User: What is the target?

Advisor: It is a DUF4296 domain-containing protein from Cytophagales, possibly just one domain of it. The site is mostly helical and mixes acidic, aromatic and aliphatic side chains.

User: Here is the target sequence: MFRNHFQSRWWSLLVSGWLMAACTAPEDERPDKLVPTDQMADILTEVHLAEARVSRMALTSIDSSNIVYKRLENQIIKKYQLDTAVYRKSYIFYSSHPREMETIYQQVTKNLQNIISGKTPKKT
And the starting binder, a nanobody: QVQLQESGGGLVQAGGSLRLSCVASGRNILYALMVWFRQAPGKERKFVAAILRTVTKYAESVKGRFTISRDNAKNTVHLQMNSLKPEDTAVYYCHSFGPPGGEHYWGKGTQVTVSS

Folding the sequences together gives this model.
Amino acid sequence: MFRNHFQSRWWSLLVSGWLMAACTAPEDERPDKLVPTDQMADILTEVHLAEARVSRMALTSIDSSNIVYKRLENQIIKKYQLDTAVYRKSYIFYSSHPREMETIYQQVTKNLQNIISGKTPKKT
Amino acid sequence: QVQLQESGGGLVQAGGSLRLSCVASGRNILYALMVWFRQAPGKERKFVAAILRTVTKYAESVKGRFTISRDNAKNTVHLQMNSLKPEDTAVYYCHSFGPPGGEHYWGKGTQVTVSS
């Protein structure tokens, strides 16, 4: 079916632009399950704390840092009982919706400020 | 494609100042955790400072001397380094990651050398 090589492959992507622009895989398509903004803020708060935790580990390479970070991120997603795909698609959706993303990150900022003000700086 | 480019390193006397910049392209740093790391010769890479929105964090060894800031219009993060010491000699790296899925980005680094 290689007559499909630019129809099936590129029409899956390009058809998003002509007929299926409203239907599939466009970055703007609302996911079947959208993580609510308040929960997304809690998740992203923990994600940013995981980055800080990785920075405290004396890791020898960028690849080691990525491996450790991905493990921590997966643990956070699992803690919220989410599918990684649901989390990823929700993030992509909010990335193209600046007002909602700003709402999320206002809450992330509050969460991080509360954490910092409630403890002595012990991270270095 | 996301790229981070550091600049502003160089040779400076102890007690002097330098301002590092990290220009991001291909990503908006407004929602990113932006981090400075440094690696001294023969040592492991260490955390220096981080910024997310208005929230900042510093390593104890640089607190009060270094200031991290963000210029949203230029998509740039700065590290103002004052009262520099020979111990601050290192390659300084800019780091960003973007959820989801741990898209980590690193600059090539900029050398800072502090002479006594």
């Amino acid at each position: 079916m290689f007559r499909n090589h630019f129809q099936s492959r590129w029409w899956s992507l390009l058809v998003s632009g002509w007929l299926m622009a409203a239907c599939t895989a466009p970055e703007d398509e609302r996911p079947d399950k959208l993580v609510p903004t308040d929960q997304m803020a809690d998740i992203l708060t923990e994600v940013h704390l995981a980055e800080a935790r990785v920075s405290r580990m004396a890791l020898t390479s960028i690849d080691s840092s990525n491996i450790v970070y991905k493990r921590l991120e997966n643990q956070i997603i699992k803690k919220y009982q989410l599918d990684t795909a649901v989390y990823r698609k929700s993030y992509i959706f909010y990335s193209s919706h600046p007002r909602e993303m700003e709402t999320i990150y206002q809450q992330v900022t509050k969460n991080l400020q509360n954490i910092i003000s409630g403890k002595t700086p012990k991270k270095t | 494609q996301v790229q981070l480019q550091e600049s502003g390193g160089g040779l400076v006397q102890a007690g002097g100042s330098l301002r590092l910049s990290c220009v991001a392209s291909g990503r908006n740093i407004l929602y990113a955790l932006m981090v400075w790391f440094r690696q001294a010769p023969g040592k492991e890479r260490k955390f220096v400072a981080a910024i997310l929105r208005t929230v900042t964090k510093y390593a104890e060894s640089v607190k009060g001397r270094f200031t991290i800031s963000r210029d949203n219009a230029k998509n740039t993060v700065h590290l103002q380094m004052n009262s520099l010491k020979p111990e601050d000699t290192a390659v300084y790296y800019c780091h960003s990651f973007g959820p989801p899925g741990g898209e980590h980005y690193w600059g090539k680094g900029t050398q800072v050398t502090v002479s006594s």
How should I read the results?

Advisor: Every structure and outcome here reflects a model's prediction, with nothing measured at the bench. Numbering is sequential along each chain, not by an antibody scheme. All mutations are in the binder, and each mutant is built on and compared with the reference, the best design so far.

User: What does Leu30 to Lys in CDR1 do?

Advisor: Leu30 has no steady contact with the target. The mutation is predicted to boost binding. Lys30 forms a salt bridge with target Glu102, the likely reason, and binder His104 gains a hydrogen bond to target Asn66. This becomes the reference.

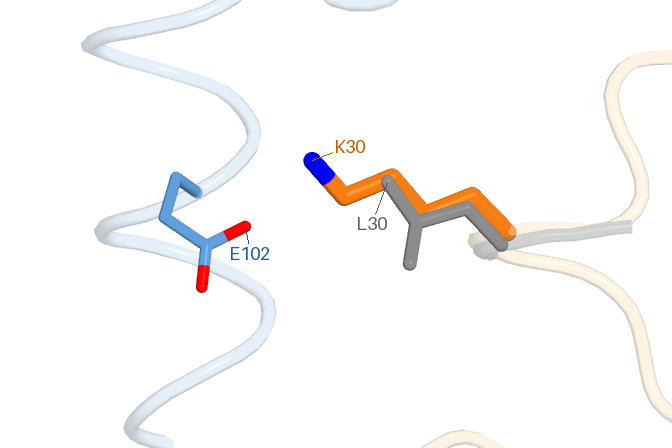
Leu30 to Lys near target Glu102, with the old side chain gray, the new one orange and target residues blue. Throughout, dashed lines are the polar contacts of just the one model drawn; some don't hold up in repeat predictions, and the text doesn't count them.

User: And Leu33 to His with Glu103 to Thr?

Advisor: Leu33 rests against target Glu51 and Ala52, while Glu103 in CDR3 has no lasting partner. Predicted binding drops sharply. The model cannot place this mutant confidently, and neither mutation can be singled out.

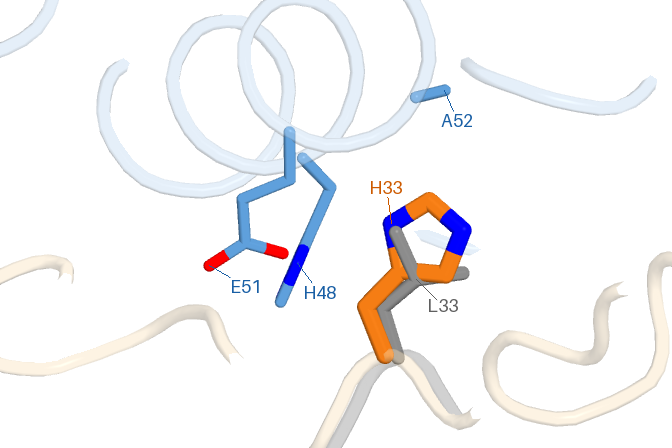
Leu33 to His, overlaid on the reference pose, beside target His48, Glu51 and Ala52.

User: What about Leu33 to Ile?

Advisor: From the same position against target Glu51 and Ala52, this is predicted to diminish binding greatly. Ile33 keeps Glu51 but loses Ala52. Branching nearer the backbone may fit poorly here.

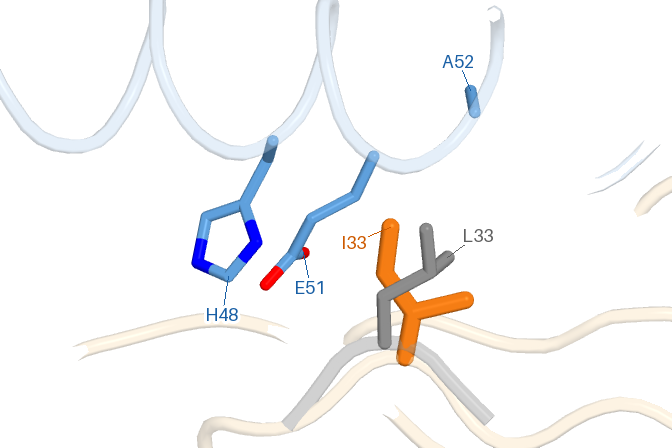
Leu33 to Ile beside target His48, Glu51 and Ala52.

User: Tyr31 to Val?

Advisor: This CDR1 tyrosine lies against target Met101 and Tyr105, hydrogen-bonds to Glu102 and has a backbone hydrogen bond with Tyr105. A large loss of binding is predicted, with no reliable pose. Valine is probably too small to replace the ring.

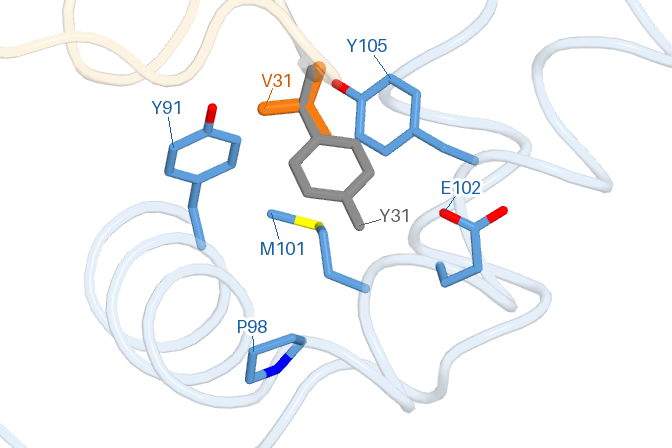
Tyr31 to Val near target Met101, Glu102 and Tyr105.

User: Suppose Tyr31 to Ala comes with Leu33 to Arg.

Advisor: These residues cover target Met101, Glu102 and Tyr105, and Glu51 and Ala52, respectively. The pair is predicted to diminish binding severely, and placement is again uncertain. Losing the ring could suffice, which leaves arginine's effect unknown.

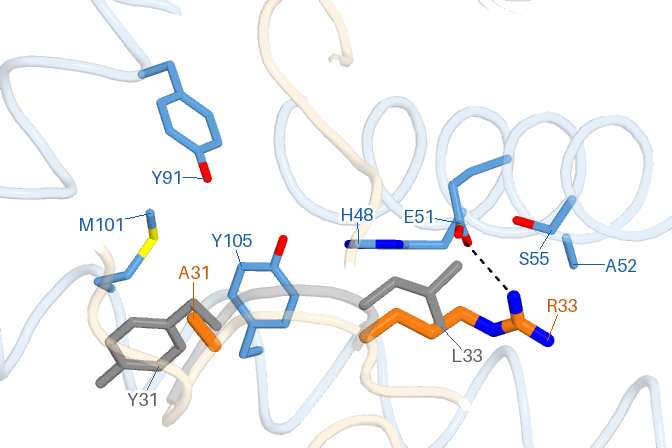
Tyr31 to Ala and Leu33 to Arg near target Glu51, Ala52, Met101 and Tyr105.

User: How about Leu52 to Thr with Gly102 to Asn?

Advisor: Leu52 in CDR2 contacts target His48 and Leu112; Gly102 in CDR3 only grazes target Tyr69 and Glu73. Predicted binding falls steeply. No convincing pose emerges, and either lost hydrophobic packing or a less flexible loop might be responsible.

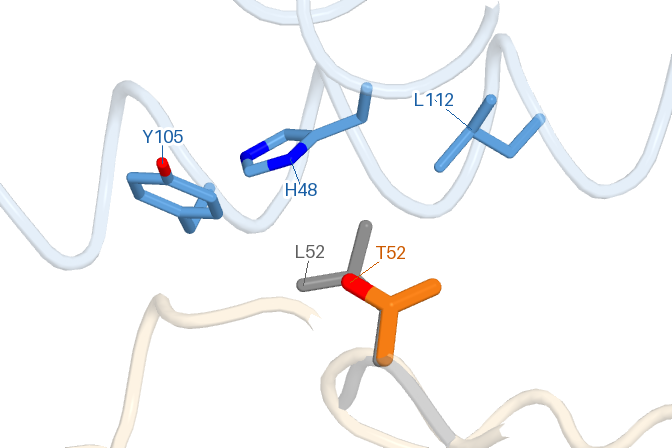
Leu52 to Thr, overlaid on the reference pose, near target His48, Tyr105 and Leu112.

User: Tyr31 to Trp plus Pro99 to Met?

Advisor: Tyr31 sits on the target's Met101, Glu102 and Tyr105 patch, and Pro99 in CDR3 meets target Tyr91. Binding is predicted to stay about level, so the reference stands. Trp31 covers the same patch without the hydrogen bond to Glu102, while Met99 adds target Val47 and His48. Another aromatic ring seems acceptable, though the mutations could offset each other.

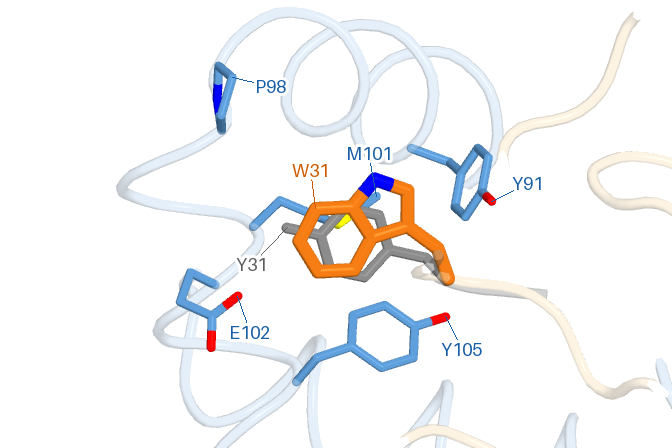
Tyr31 to Trp near target Met101, Glu102 and Tyr105.

User: What happens with Arg27 to Gln and Gly101 to Asn?

Advisor: Arg27 in CDR1 makes no steady contact, and Gly101 in CDR3 brushes target Glu73. Together they are predicted to diminish binding. Gln27 remains unengaged, and Asn101 forms a backbone hydrogen bond with target Lys70. The contacts do not explain the decline.

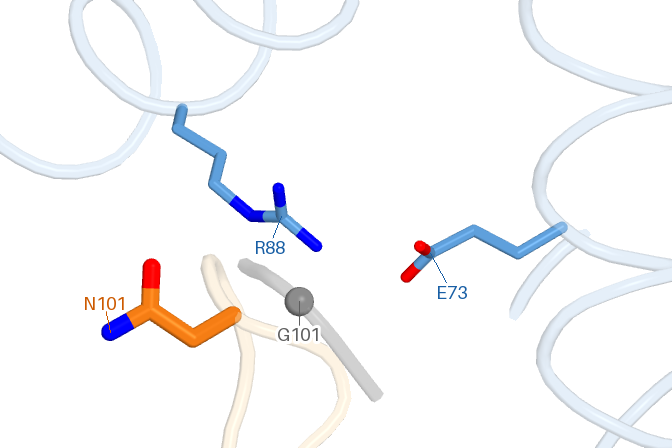
Gly101 to Asn near target Glu73 and Arg88.

User: And Lys30 to Tyr with Pro99 to Tyr?

Advisor: Lys30 pairs with target Glu102, and Pro99 leans on target Tyr91. The prediction is for much weaker binding. Tyr30 hardly reaches Glu102, Tyr99 still meets Tyr91, and the binder shifts. The lost salt bridge and added bulk may both contribute.

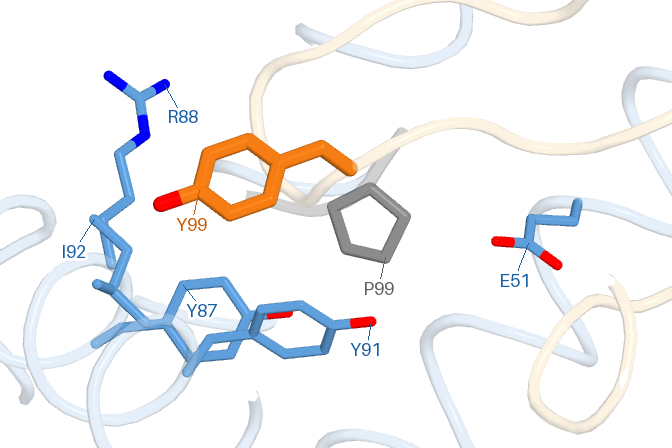
Pro99 to Tyr near target Tyr87, Arg88 and Tyr91.

User: Phe97 to Leu?

Advisor: This CDR3 ring spans target Glu51, Val54 and Tyr69. Replacing it is predicted to diminish binding. Leu97 misses Val54, and binder His104 loses its hydrogen bond to target Asn66. The broader ring probably fills this space better.

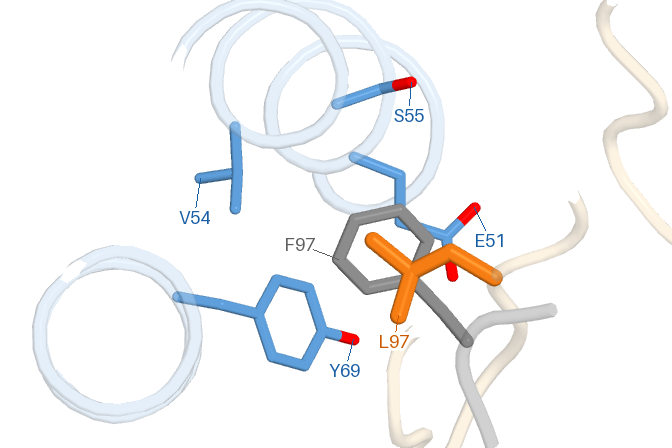
Phe97 to Leu near target Glu51, Val54 and Tyr69.

User: What about Tyr31 to Phe with Leu33 to Arg?

Advisor: Tyr31 engages target Met101, Glu102 and Tyr105, and Leu33 touches target Glu51 and Ala52. The combination is predicted to boost binding and becomes the reference. Phe31 preserves the ring packing without a hydroxyl, while Arg33 keeps both neighbours and hydrogen-bonds to target Ser55. That bond may help, but neither mutation is tested alone. The earlier loss with Arg33 now looks attributable to Ala31.

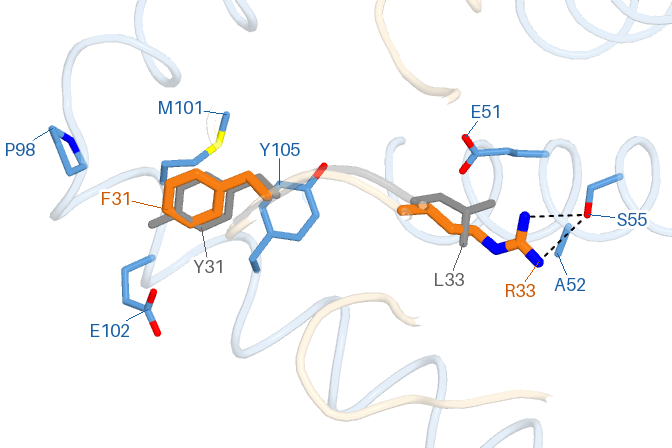
Tyr31 to Phe and Leu33 to Arg near target Glu51, Ala52, Ser55, Met101 and Tyr105.

User: Leu52 to Ala with Gly101 to Asn?

Advisor: Here Leu52 contacts target His48, and Gly101's backbone hydrogen-bonds to target Glu73. Predicted binding is far weaker, with no trustworthy pose. Both positions have featured in earlier losses, always in pairs, so the cause is unresolved.

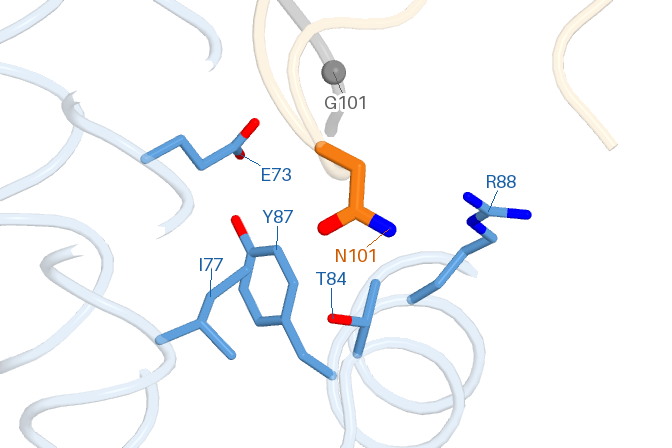
Gly101 to Asn near target Glu73, Tyr87 and Arg88.

User: How does Arg33 to Tyr fare?

Advisor: Arg33 lies along target Glu51 and Ala52 and bonds to Ser55. The swap is predicted to diminish binding substantially. Tyr33 retains the packing but not the bond. Since leucine also lacks that bond, the rigid ring may be an added problem.

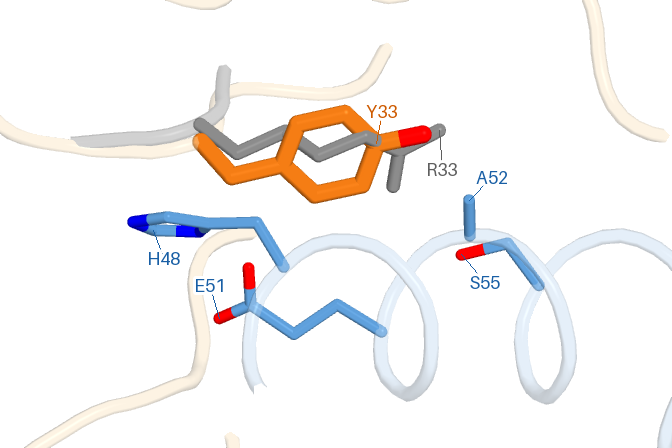
Arg33 to Tyr beside target Glu51, Ala52 and Ser55.

User: And Arg53 to Leu with Pro99 to Gly?

Advisor: Arg53 in CDR2 forms a salt bridge with target Glu102 and touches Tyr105 and Thr109. Pro99 nestles among target Leu44, Val47, His48 and Tyr91. A major drop in binding is predicted. Leu53 still packs but cannot pair with the acid, and Gly99 only skims the surface. Either loss could matter.

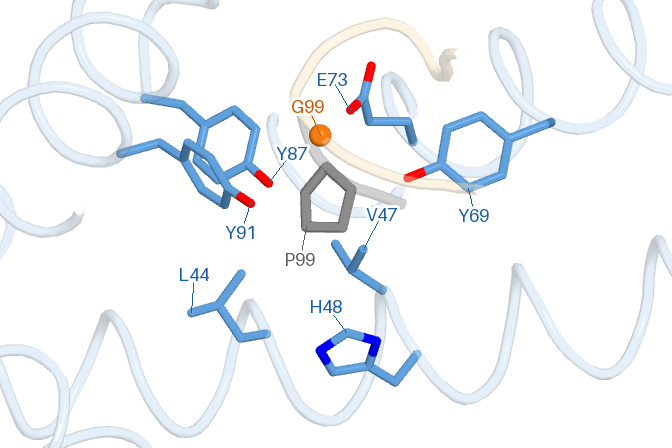
Pro99 to Gly near target Leu44, Val47, His48 and Tyr91.

User: Gly98 to Ser?

Advisor: This CDR3 glycine's backbone hydrogen-bonds to target Glu51. Predicted binding is essentially unchanged, and the reference stays. Ser98 gives up that bond and just brushes target Tyr91, suggesting the bond is dispensable.

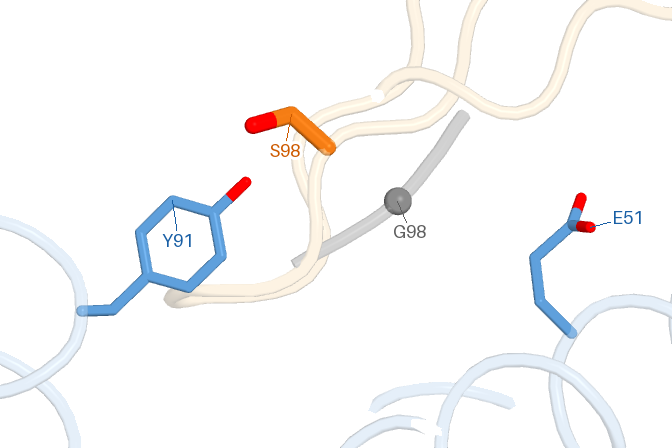
Gly98 to Ser near target Glu51 and Tyr91.

User: Gly98 to Gln with His104 to Arg?

Advisor: Gly98 has that bond to target Glu51, and His104 in CDR3 contacts target Ile62 and Asn66. This mutant is predicted to boost binding and takes over as the reference. Gln98 finds no steady partner, whereas Arg104 forms a salt bridge with target Glu51, hydrogen-bonds to Asn66 and lies against Tyr69. Arginine is the likelier contributor, though it is not tested separately.

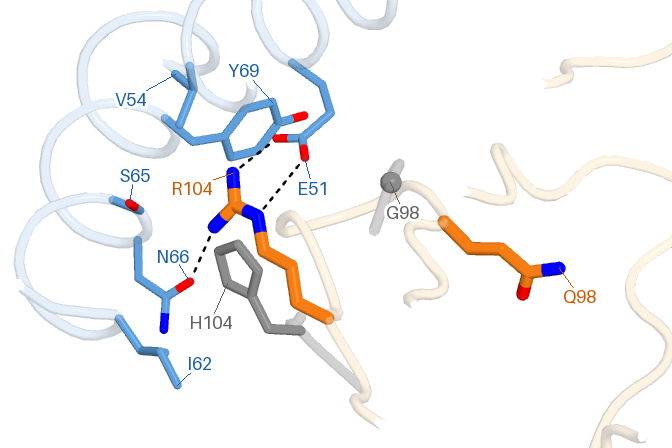
His104 to Arg and Gly98 to Gln near target Glu51, Asn66 and Tyr69.

User: What of Arg33 to Asn?

Advisor: Arg33 now touches target Ala52 and bonds to Ser55. The mutation is predicted to diminish binding heavily. Asn33 hydrogen-bonds to target His48 and Glu51 instead, and binder Arg104 loses contact with target Tyr69. Asparagine is probably too short and polar to supply the packing that leucine or arginine offers.

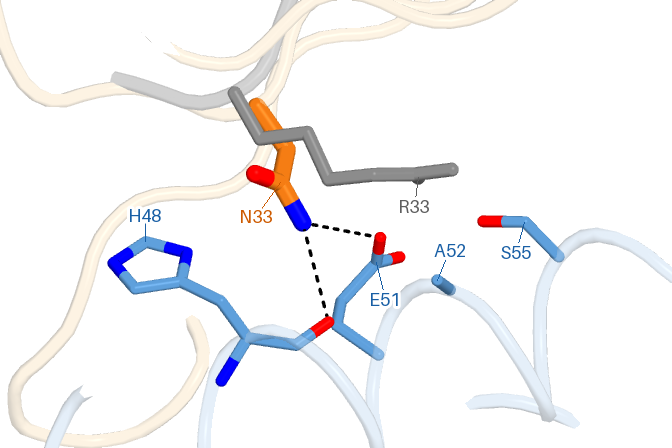
Arg33 to Asn beside target His48, Glu51, Ala52 and Ser55.

User: Which design comes out best?

Advisor: The one carrying Leu30 to Lys, Tyr31 to Phe, Leu33 to Arg, Gly98 to Gln and His104 to Arg. It is predicted to bind far better than the start, with a confidently modelled interface.
Its sequence is: QVQLQESGGGLVQAGGSLRLSCVASGRNIKFARMVWFRQAPGKERKFVAAILRTVTKYAESVKGRFTISRDNAKNTVHLQMNSLKPEDTAVYYCHSFQPPGGERYWGKGTQVTVSS

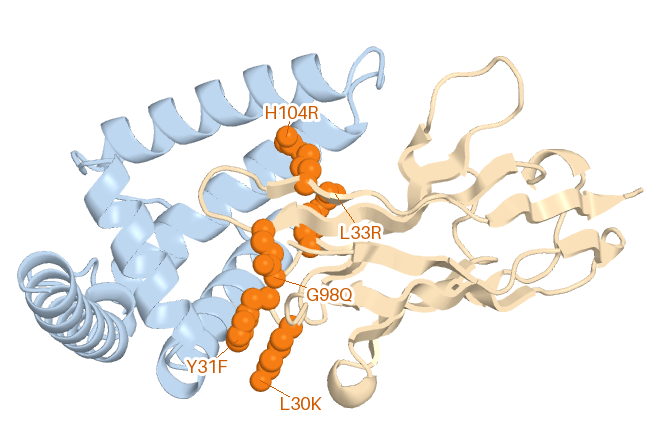
The final complex, with the target pale blue, the binder pale orange and side chains that differ from the start as orange spheres.

User: So what does this target want from a binder?

Advisor: The predictions favor positive charges facing its acids: binder Lys30 and Arg53 at target Glu102, and binder Arg104 at target Glu51. They favor aromatic rings at binder position 31, over target Met101 and Tyr105, and at 97, against target Glu51 and Tyr69. Binder position 33 does best with arginine, which packs against target Ala52 and reaches Ser55, while leucine is workable. Binder Leu52, Pro99 and Gly101 seem worth keeping, though the evidence comes only from paired mutations, and position 98 appears tolerant.

The predictions disfavor small side chains at binder position 31, leucine at 97, and isoleucine, tyrosine or asparagine at 33. Extra hydrogen bonds do not appear to compensate for a poor fit.